# Reading an Antibody Interface on the Alpha-1 Syntrophin PDZ Domain

Target, the PDZ domain of mouse alpha-1 syntrophin: GSLQRRRVTVRKADAGGLGISIKGGRENKMPILISKIFKGLAADQTEALFVGDAILSVNGEDLSSATHDEAVQALKKTGKEVVLEVKYMK

Starting binder, an antibody Fv given as VH and then VL: VH: EVQLVESGGGLVQPGGSLRLSCAASGFLSEFDFLHWVRQSPGKGLEWVARILLARGKTRYADSVKGRFTISADTSKNTAYLQMNSLRAEDTAIYYCSRSSGSGTRTLAYWGQGTLVTVSS VL: DIQMTQSPILLSASVGDRVTITCRASQDIISLLAWYQQRTNGSPRLLIYSASELQSGVPSRFSGSRSGTDFTLTISSLQPEDEADYYCQQSYRVPYTFGAGTKVEIK

Every structure described here, and every effect on binding, was computed by scoring modelled interfaces; nothing was measured. Binder residues carry the prefix H: (heavy chain) or L: (light chain), target residues carry none, and each chain is numbered sequentially. Each mutant was compared with the template, the best-scoring design up to that point.

## The site

PDZ domains commonly bind the C-terminal tails of other proteins. In the starting model, the antibody lay along the target's first strand, from Arg6 to Arg11, and reached neighbouring surfaces on both sides. On the heavy-chain side, H:Arg50 and H:Arg59 formed salt bridges with Glu47, while H:Phe31, H:Leu52 and H:Arg55 packed against Phe50. On the light-chain side, L:Asp28 faced Arg11 and Lys80, L:Ser31 and L:Arg66 engaged Glu81, L:Leu32 lay on Thr9, and L:Tyr92 covered Arg11.

## CDR-H3 and CDR-H2 along the first strand

The first mutant carried H:T104V, in CDR-H3. H:Thr104 had made only slight contact with Arg6, Arg7, Val8 and Ala48. Predicted affinity rose, and the change was kept in the template. H:Val104 packed on Arg6 and Val8, probably because a methyl group in place of the hydroxyl suited these surfaces better. Nearby, the backbone of H:Gly101 gained a hydrogen bond with that of Arg7, and H:Arg105 now packed on Thr46 and hydrogen-bonded to the backbone of Thr9.

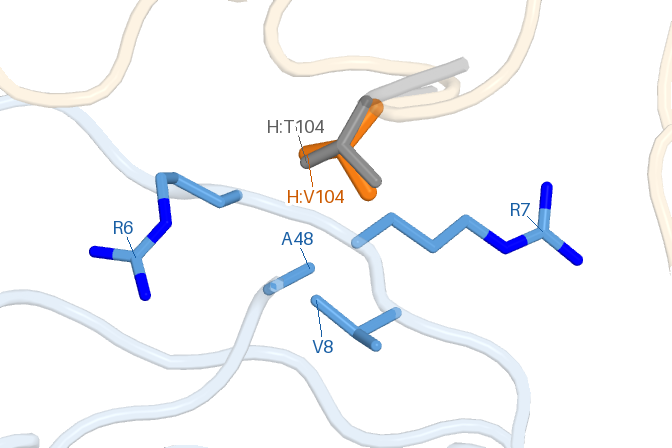
Close-up of H:T104V, with the old side chain in gray, the new one in orange, and target residues Arg6, Arg7, Val8 and Ala48 in blue. Here and below, any dashes link polar atoms that lie close in one sampled model; the discussion ignores those that don't recur across predictions.

The next mutant paired H:A54R, in CDR-H2, with H:R105Q, in CDR-H3. H:Ala54 had no steady contact with the target; H:Arg105 had the Thr9 and Thr46 contacts just described. The pair scored above the template and was carried forward. H:Arg54 packed on Phe50 and Tyr88 and hydrogen-bonded to Tyr88, while H:Gln105 kept its bond to the Thr9 backbone and packed on Val8 and Thr9. The longer side chain at 54 plausibly helped by reaching surface that alanine could not, but the two effects were not separated.

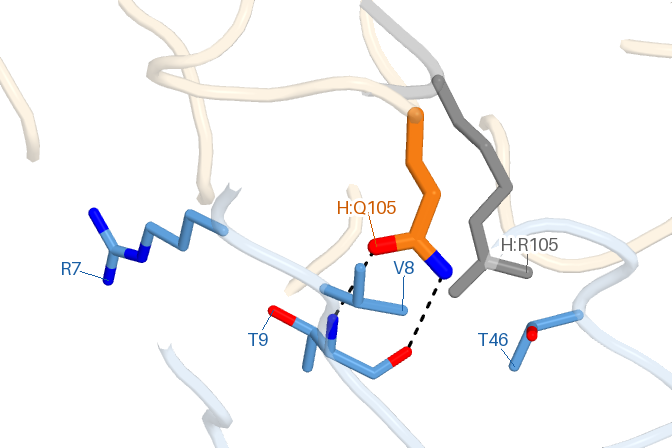
Close-up of H:R105Q, with target residues Arg7, Val8, Thr9 and Thr46.

## Where CDR-H3 meets the light chain

H:G101H was then combined with L:D28S, in CDR-L1. H:Gly101 met Arg7 through a backbone-to-backbone hydrogen bond, and L:Asp28 formed salt bridges with Arg11 and Lys80. By the score, this mutant was far inferior, and the template stood. H:His101 kept the backbone bond and packed on Gln4, but L:Ser28 made only slight contact with Arg11. H:Val104 also lost its packing on Arg6, and H:Gln105 its bond to Thr9. Loss of a negative charge facing two positive residues is a likely contributor, though the histidine could also have done harm.

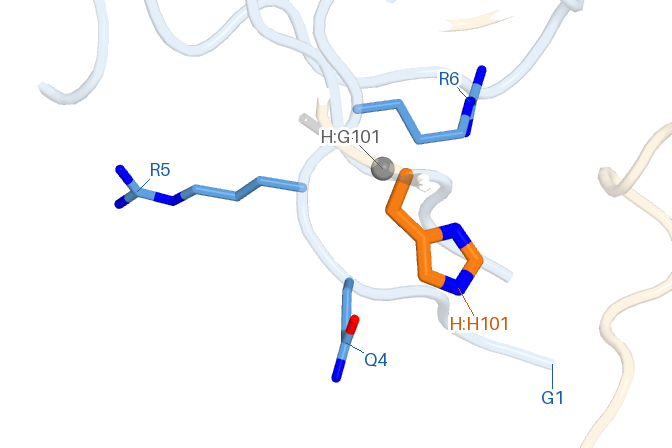
Close-up of H:G101H, with target residues Gly1, Gln4, Arg5 and Arg6.

Another mutant joined H:V104E to L:E53H, in CDR-L2. H:Val104 packed on Arg6 and shared a backbone hydrogen bond with Arg7; L:Glu53 packed on Arg7 and formed a salt bridge with it. Predicted affinity fell sharply, so neither change was kept. H:Glu104 formed its own salt bridge with Arg7 and a hydrogen bond to Thr9, whereas L:His53 only grazed Arg7. The negative charge facing Arg7 had in effect moved from one chain to the other, perhaps at the cost of the nonpolar packing valine had supplied. The pairing leaves the blame undivided.

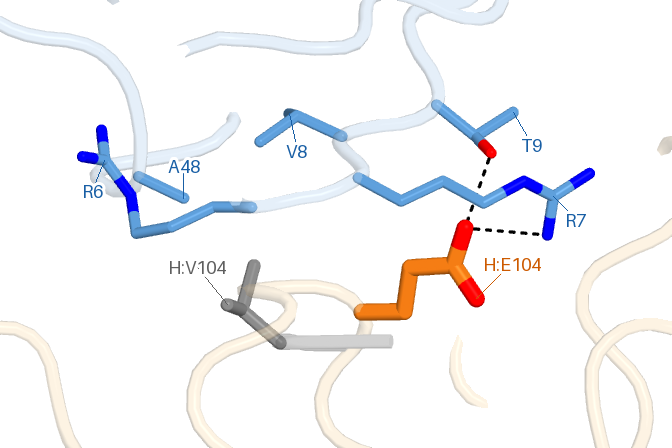
Close-up of H:V104E, with target residues Arg6, Arg7, Val8, Thr9 and Ala48.

L:S31N changed a single residue in CDR-L1. L:Ser31 had held Glu81 by two hydrogen bonds, one from its backbone and one from its side chain. The mutant scored far below the template, which stayed as it was. L:Asn31 packed on Glu81 but kept neither bond, and H:Val104 and H:Gln105 lost packing on Arg6 and Thr9. The larger side chain may have been too bulky for the close approach that serine allowed.

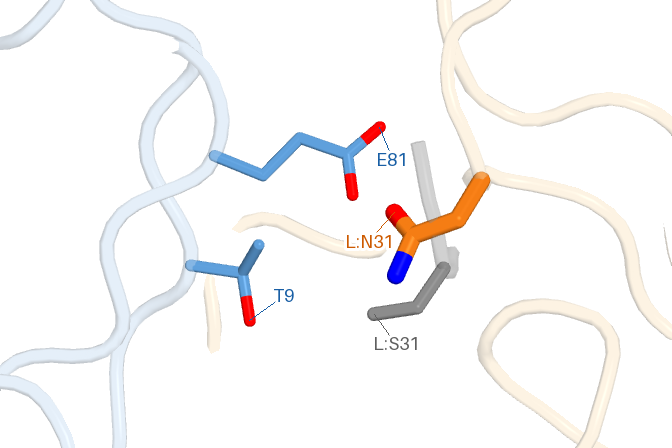
Close-up of L:S31N, with target residues Thr9 and Glu81.

## CDR-H1 and the target's N-terminus

H:F27L replaced an aromatic residue that packed on Gly1 and Ser2, at the start of the target chain. The score was essentially unchanged, and the template was retained. H:Leu27 had no steady contact with the target, which suggests that the phenylalanine's packing there had contributed little to the prediction.

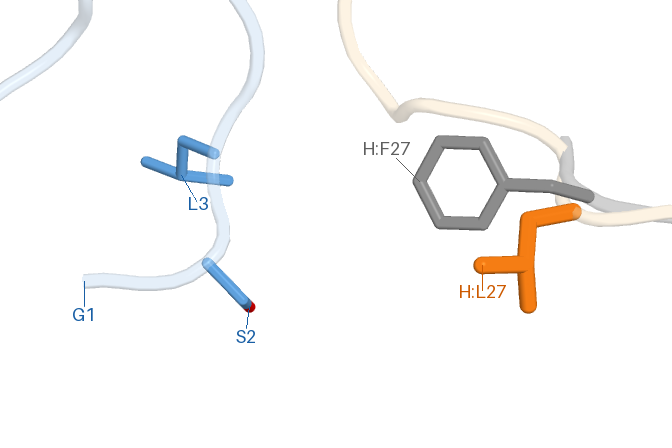
Close-up of H:F27L, with target residues Gly1, Ser2 and Leu3.

H:D32S and H:G101Q were tried together. H:Asp32 had no steady target contact, and H:Gly101 still had its backbone bond with Arg7. The mutant scored level with the template and was not adopted. H:Ser32 also stayed clear of the target, and H:Gln101 preserved the backbone bond, although H:Phe33 no longer packed on Glu47. Position 101 seems to have worked mainly through its backbone, which a new side chain need not disturb. That casts more suspicion on L:D28S in the earlier histidine mutant, without proving it.

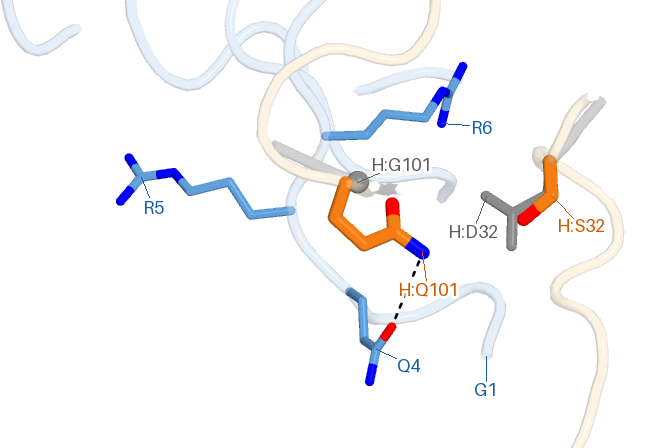
Close-up of H:G101Q and H:D32S, with target residues Gly1, Gln4, Arg5 and Arg6.

H:F27L returned, this time with H:S29L. H:Phe27 packed on Gly1 and Ser2 as before, and H:Ser29 made slight contact with Ser2. Predicted affinity hardly moved, and the template remained in place. H:Leu27 again lacked a steady contact, while H:Leu29 packed on Gln4. H:Phe33 and H:Lys57 lost their packing on Glu47, so a gain at the chain's start may have been offset elsewhere.

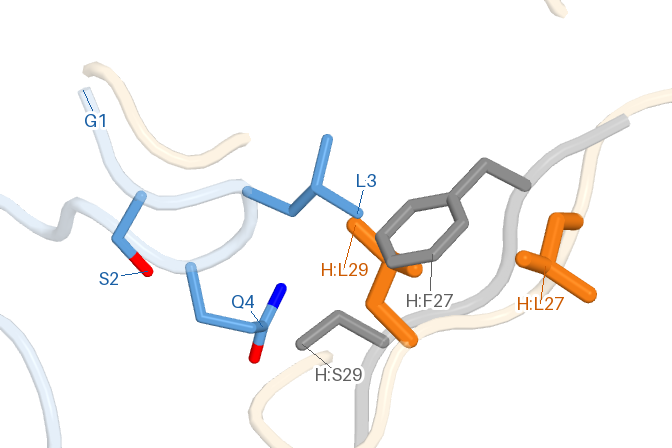
Close-up of H:S29L and H:F27L, with target residues Gly1, Ser2, Leu3 and Gln4.

## Around target residues Arg11 and Thr9

The following mutant combined H:G103S, in CDR-H3, with L:Y92L, in CDR-L3. H:Gly103 had only brushed Arg7, whereas L:Tyr92 packed on Arg11. This mutant was superior by the score, and both changes entered the template. H:Ser103 touched Arg7 as lightly as before, and L:Leu92 still packed on Arg11. H:Val104 regained packing on Val8. L:Asp28 exchanged its salt bridge with Arg11 for a hydrogen bond from its own backbone, and L:Arg93 came close to Arg11 despite their like charges. These mixed shifts do not clearly explain the gain, nor show which change produced it.

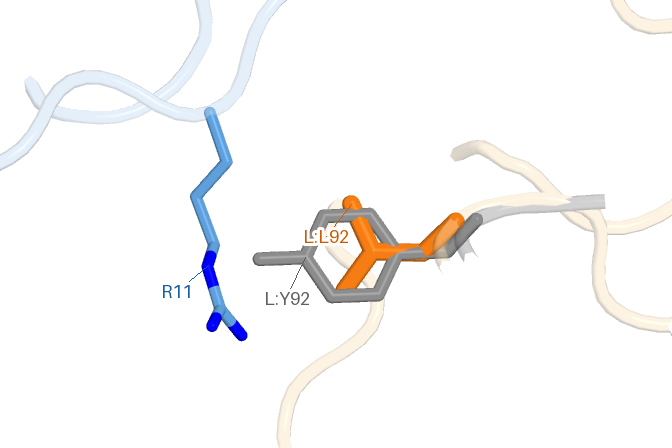
Close-up of L:Y92L, with target residue Arg11.

H:L52Q, in CDR-H2, was paired with L:R93K, in CDR-L3. H:Leu52 packed on Phe50; L:Arg93 hydrogen-bonded to Gln45 while sitting near Arg11. The result was on a par with the template, which was kept. H:Gln52 still packed on Phe50, probably through the nonpolar part of its side chain. L:Lys93 stayed near Arg11 but lost the bond to Gln45. L:Glu53 gained a salt bridge with Arg7, and H:Val104 lost its backbone bond to the same residue.

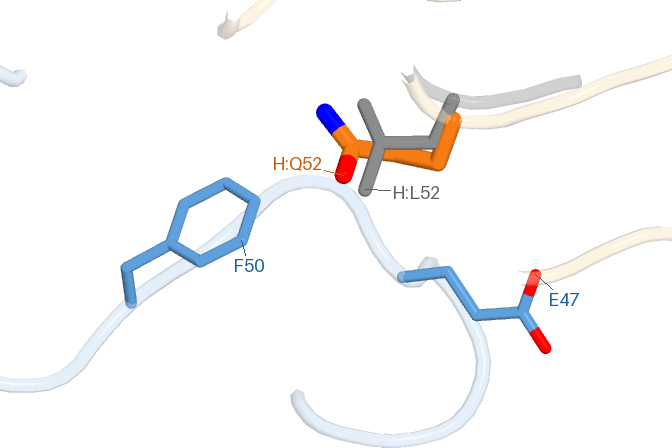
Close-up of H:L52Q, with target residues Glu47 and Phe50.

L:L32Y altered a CDR-L1 residue that packed on Thr9. Predicted affinity dropped steeply, and the change was discarded. L:Tyr32 still packed on Thr9 and even added a hydrogen bond to its backbone, but L:Ser31 lost its backbone bond to Glu81. The bulkier ring may have disturbed its neighbour, a cost that the new bond did not repay.

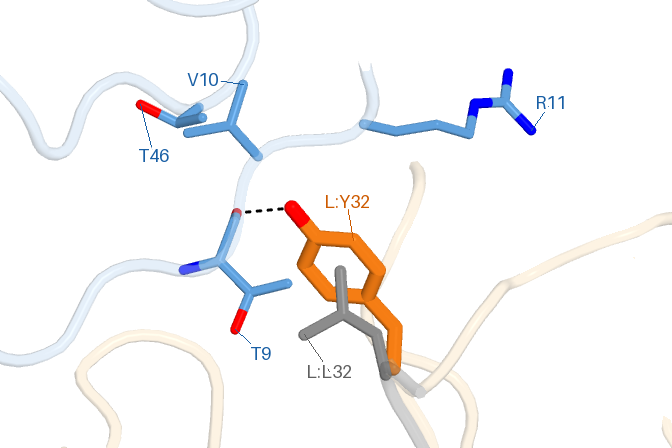
Close-up of L:L32Y, with target residues Thr9, Val10, Arg11 and Thr46.

## CDR-H3 and its neighbours

H:L107M lay in CDR-H3, where H:Leu107 had no steady contact with the target. The score showed no real difference, and the template was unaltered. H:Met107 also stayed out of contact, though H:Val104 lost its packing on Val8. Exchanging one flexible nonpolar side chain for another away from the target was probably a mild change.

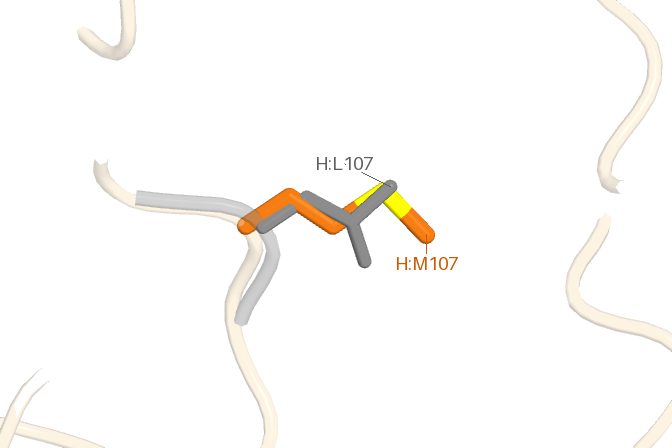
Close-up of H:L107M, with no target residue close enough to be drawn.

H:S102P was combined with L:R93E. H:Ser102 touched Arg7 only slightly, and L:Arg93 had its bond to Gln45 and its uneasy closeness to Arg11. The mutant scored about the same as the template and was not carried forward. H:Pro102 still grazed Arg7, while L:Glu93 had no steady contact. L:Glu53 gained a salt bridge with Arg7, but the backbone bond of H:Gly101 disappeared. Relief from like charges may have been balanced by the lost bonds.

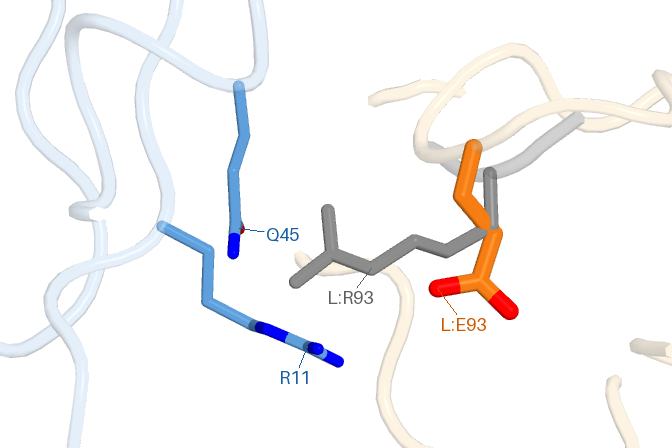
Close-up of L:R93E, with target residues Arg11 and Gln45.

H:E30N, in CDR-H1, came with H:S102K, in CDR-H3. H:Glu30 made slight contact with Gly1 and Ser2, and H:Ser102 with Arg7. Predicted affinity was effectively unchanged, leaving the template as it was. H:Asn30 had no steady contact, and H:Lys102 touched Arg7 just as lightly. Both positions probably lay too far out for their chemistry to matter much.

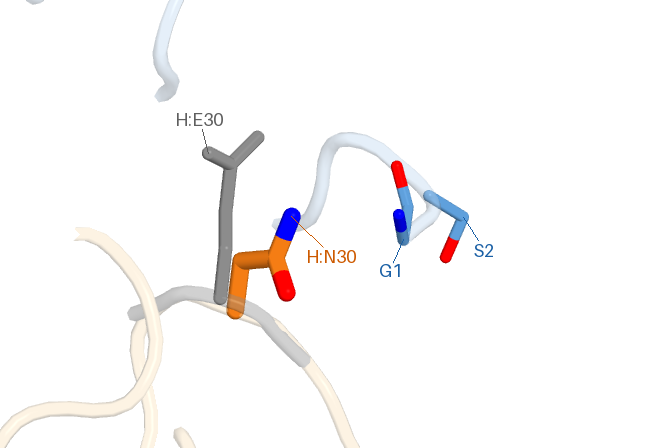
Close-up of H:E30N, with target residues Gly1 and Ser2.

H:E30L was joined to L:I30Y, in CDR-L1. H:Glu30 had the same slight contacts, and L:Ile30 packed on Arg11 and Glu81. The mutant was far inferior by the score, and the template was kept. H:Leu30 made no steady contact. L:Tyr30 packed on Arg11, Glu81 and also Lys80, but L:Asp28 lost both its backbone bond to Arg11 and its salt bridge with Lys80. The larger ring may have displaced the aspartate, although the leucine was not tested separately.

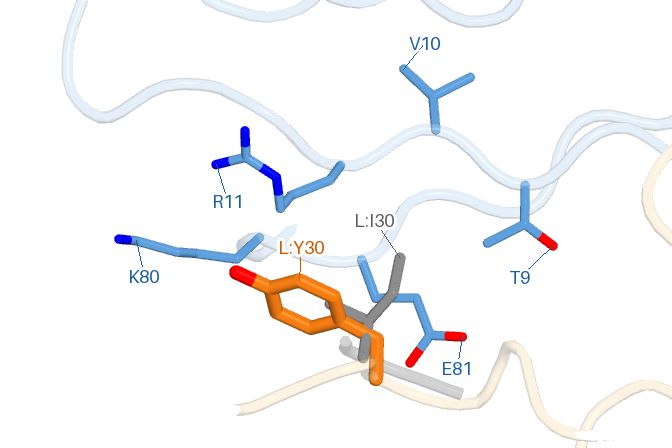
Close-up of L:I30Y, with target residues Thr9, Val10, Arg11, Lys80 and Glu81.

H:Q105E changed the CDR-H3 residue whose side chain bonded to the Thr9 backbone and packed on Thr9. It scored neither clearly above nor below the template, which was retained. H:Glu105 preserved both contacts, and L:Ser50 gained a hydrogen bond to Arg7. The similar size of the two side chains probably explains why so little changed.

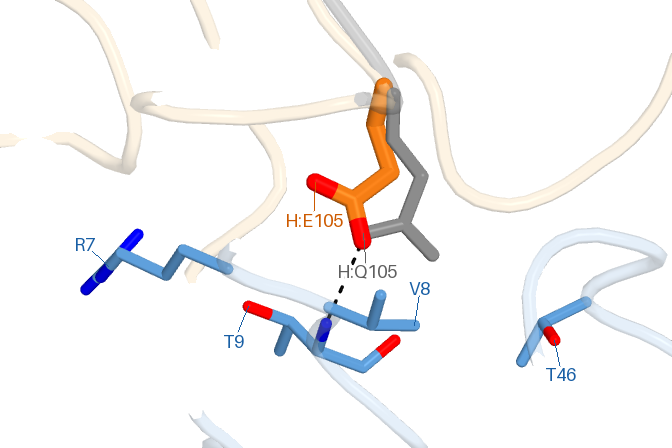
Close-up of H:Q105E, with target residues Arg7, Val8, Thr9 and Thr46.

## The complete interface

The best design overall carried H:A54R, H:T104V, H:R105Q, H:G103S and L:Y92L, and its predicted affinity was far above that of the starting binder. The model placed its interface with confidence.

Best design, VH and then VL: VH: EVQLVESGGGLVQPGGSLRLSCAASGFLSEFDFLHWVRQSPGKGLEWVARILLRRGKTRYADSVKGRFTISADTSKNTAYLQMNSLRAEDTAIYYCSRSSGSSVQTLAYWGQGTLVTVSS VL: DIQMTQSPILLSASVGDRVTITCRASQDIISLLAWYQQRTNGSPRLLIYSASELQSGVPSRFSGSRSGTDFTLTISSLQPEDEADYYCQQSLRVPYTFGAGTKVEIK

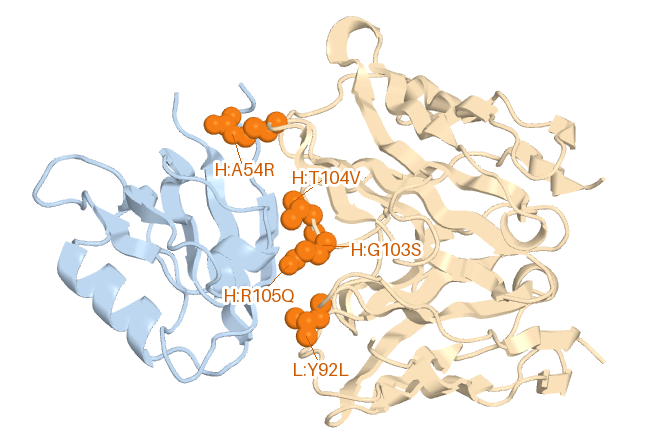
The whole complex, with the target in pale blue, the binder in pale orange, and side chains that differ from the start shown as orange spheres.

## What this target wants from a binder

Along the first strand, the predictions favored a small nonpolar residue at H:104, against Arg6 and Val8. Glutamate there fared badly, though only alongside a second change. At H:105, glutamine and glutamate both served, each bonding to the Thr9 backbone. H:101 contributed chiefly through its backbone.

Around Glu47, the model relied on positive charge from H:Arg50, H:Lys57 and H:Arg59, none of which was varied. Phe50 and Tyr88 offered a surface for H:Phe31, H:Leu52 and H:Arg54; glutamine was tolerated at H:52.

CDR-L1 appeared the least forgiving. The predictions favored serine at L:31 and leucine at L:32, where single changes to larger residues cost much. They also leaned towards aspartate at L:28, facing Lys80, and isoleucine at L:30, though the evidence there came from paired changes. Leucine at L:92 suited Arg11 in the best design, and L:Arg66 supplied an untested salt bridge to Glu81.

The predictions gave little reason to prefer any residue tried at H:27, H:32, H:102 or H:107. They advised against adding bulk to CDR-L1, even where it brought new contacts.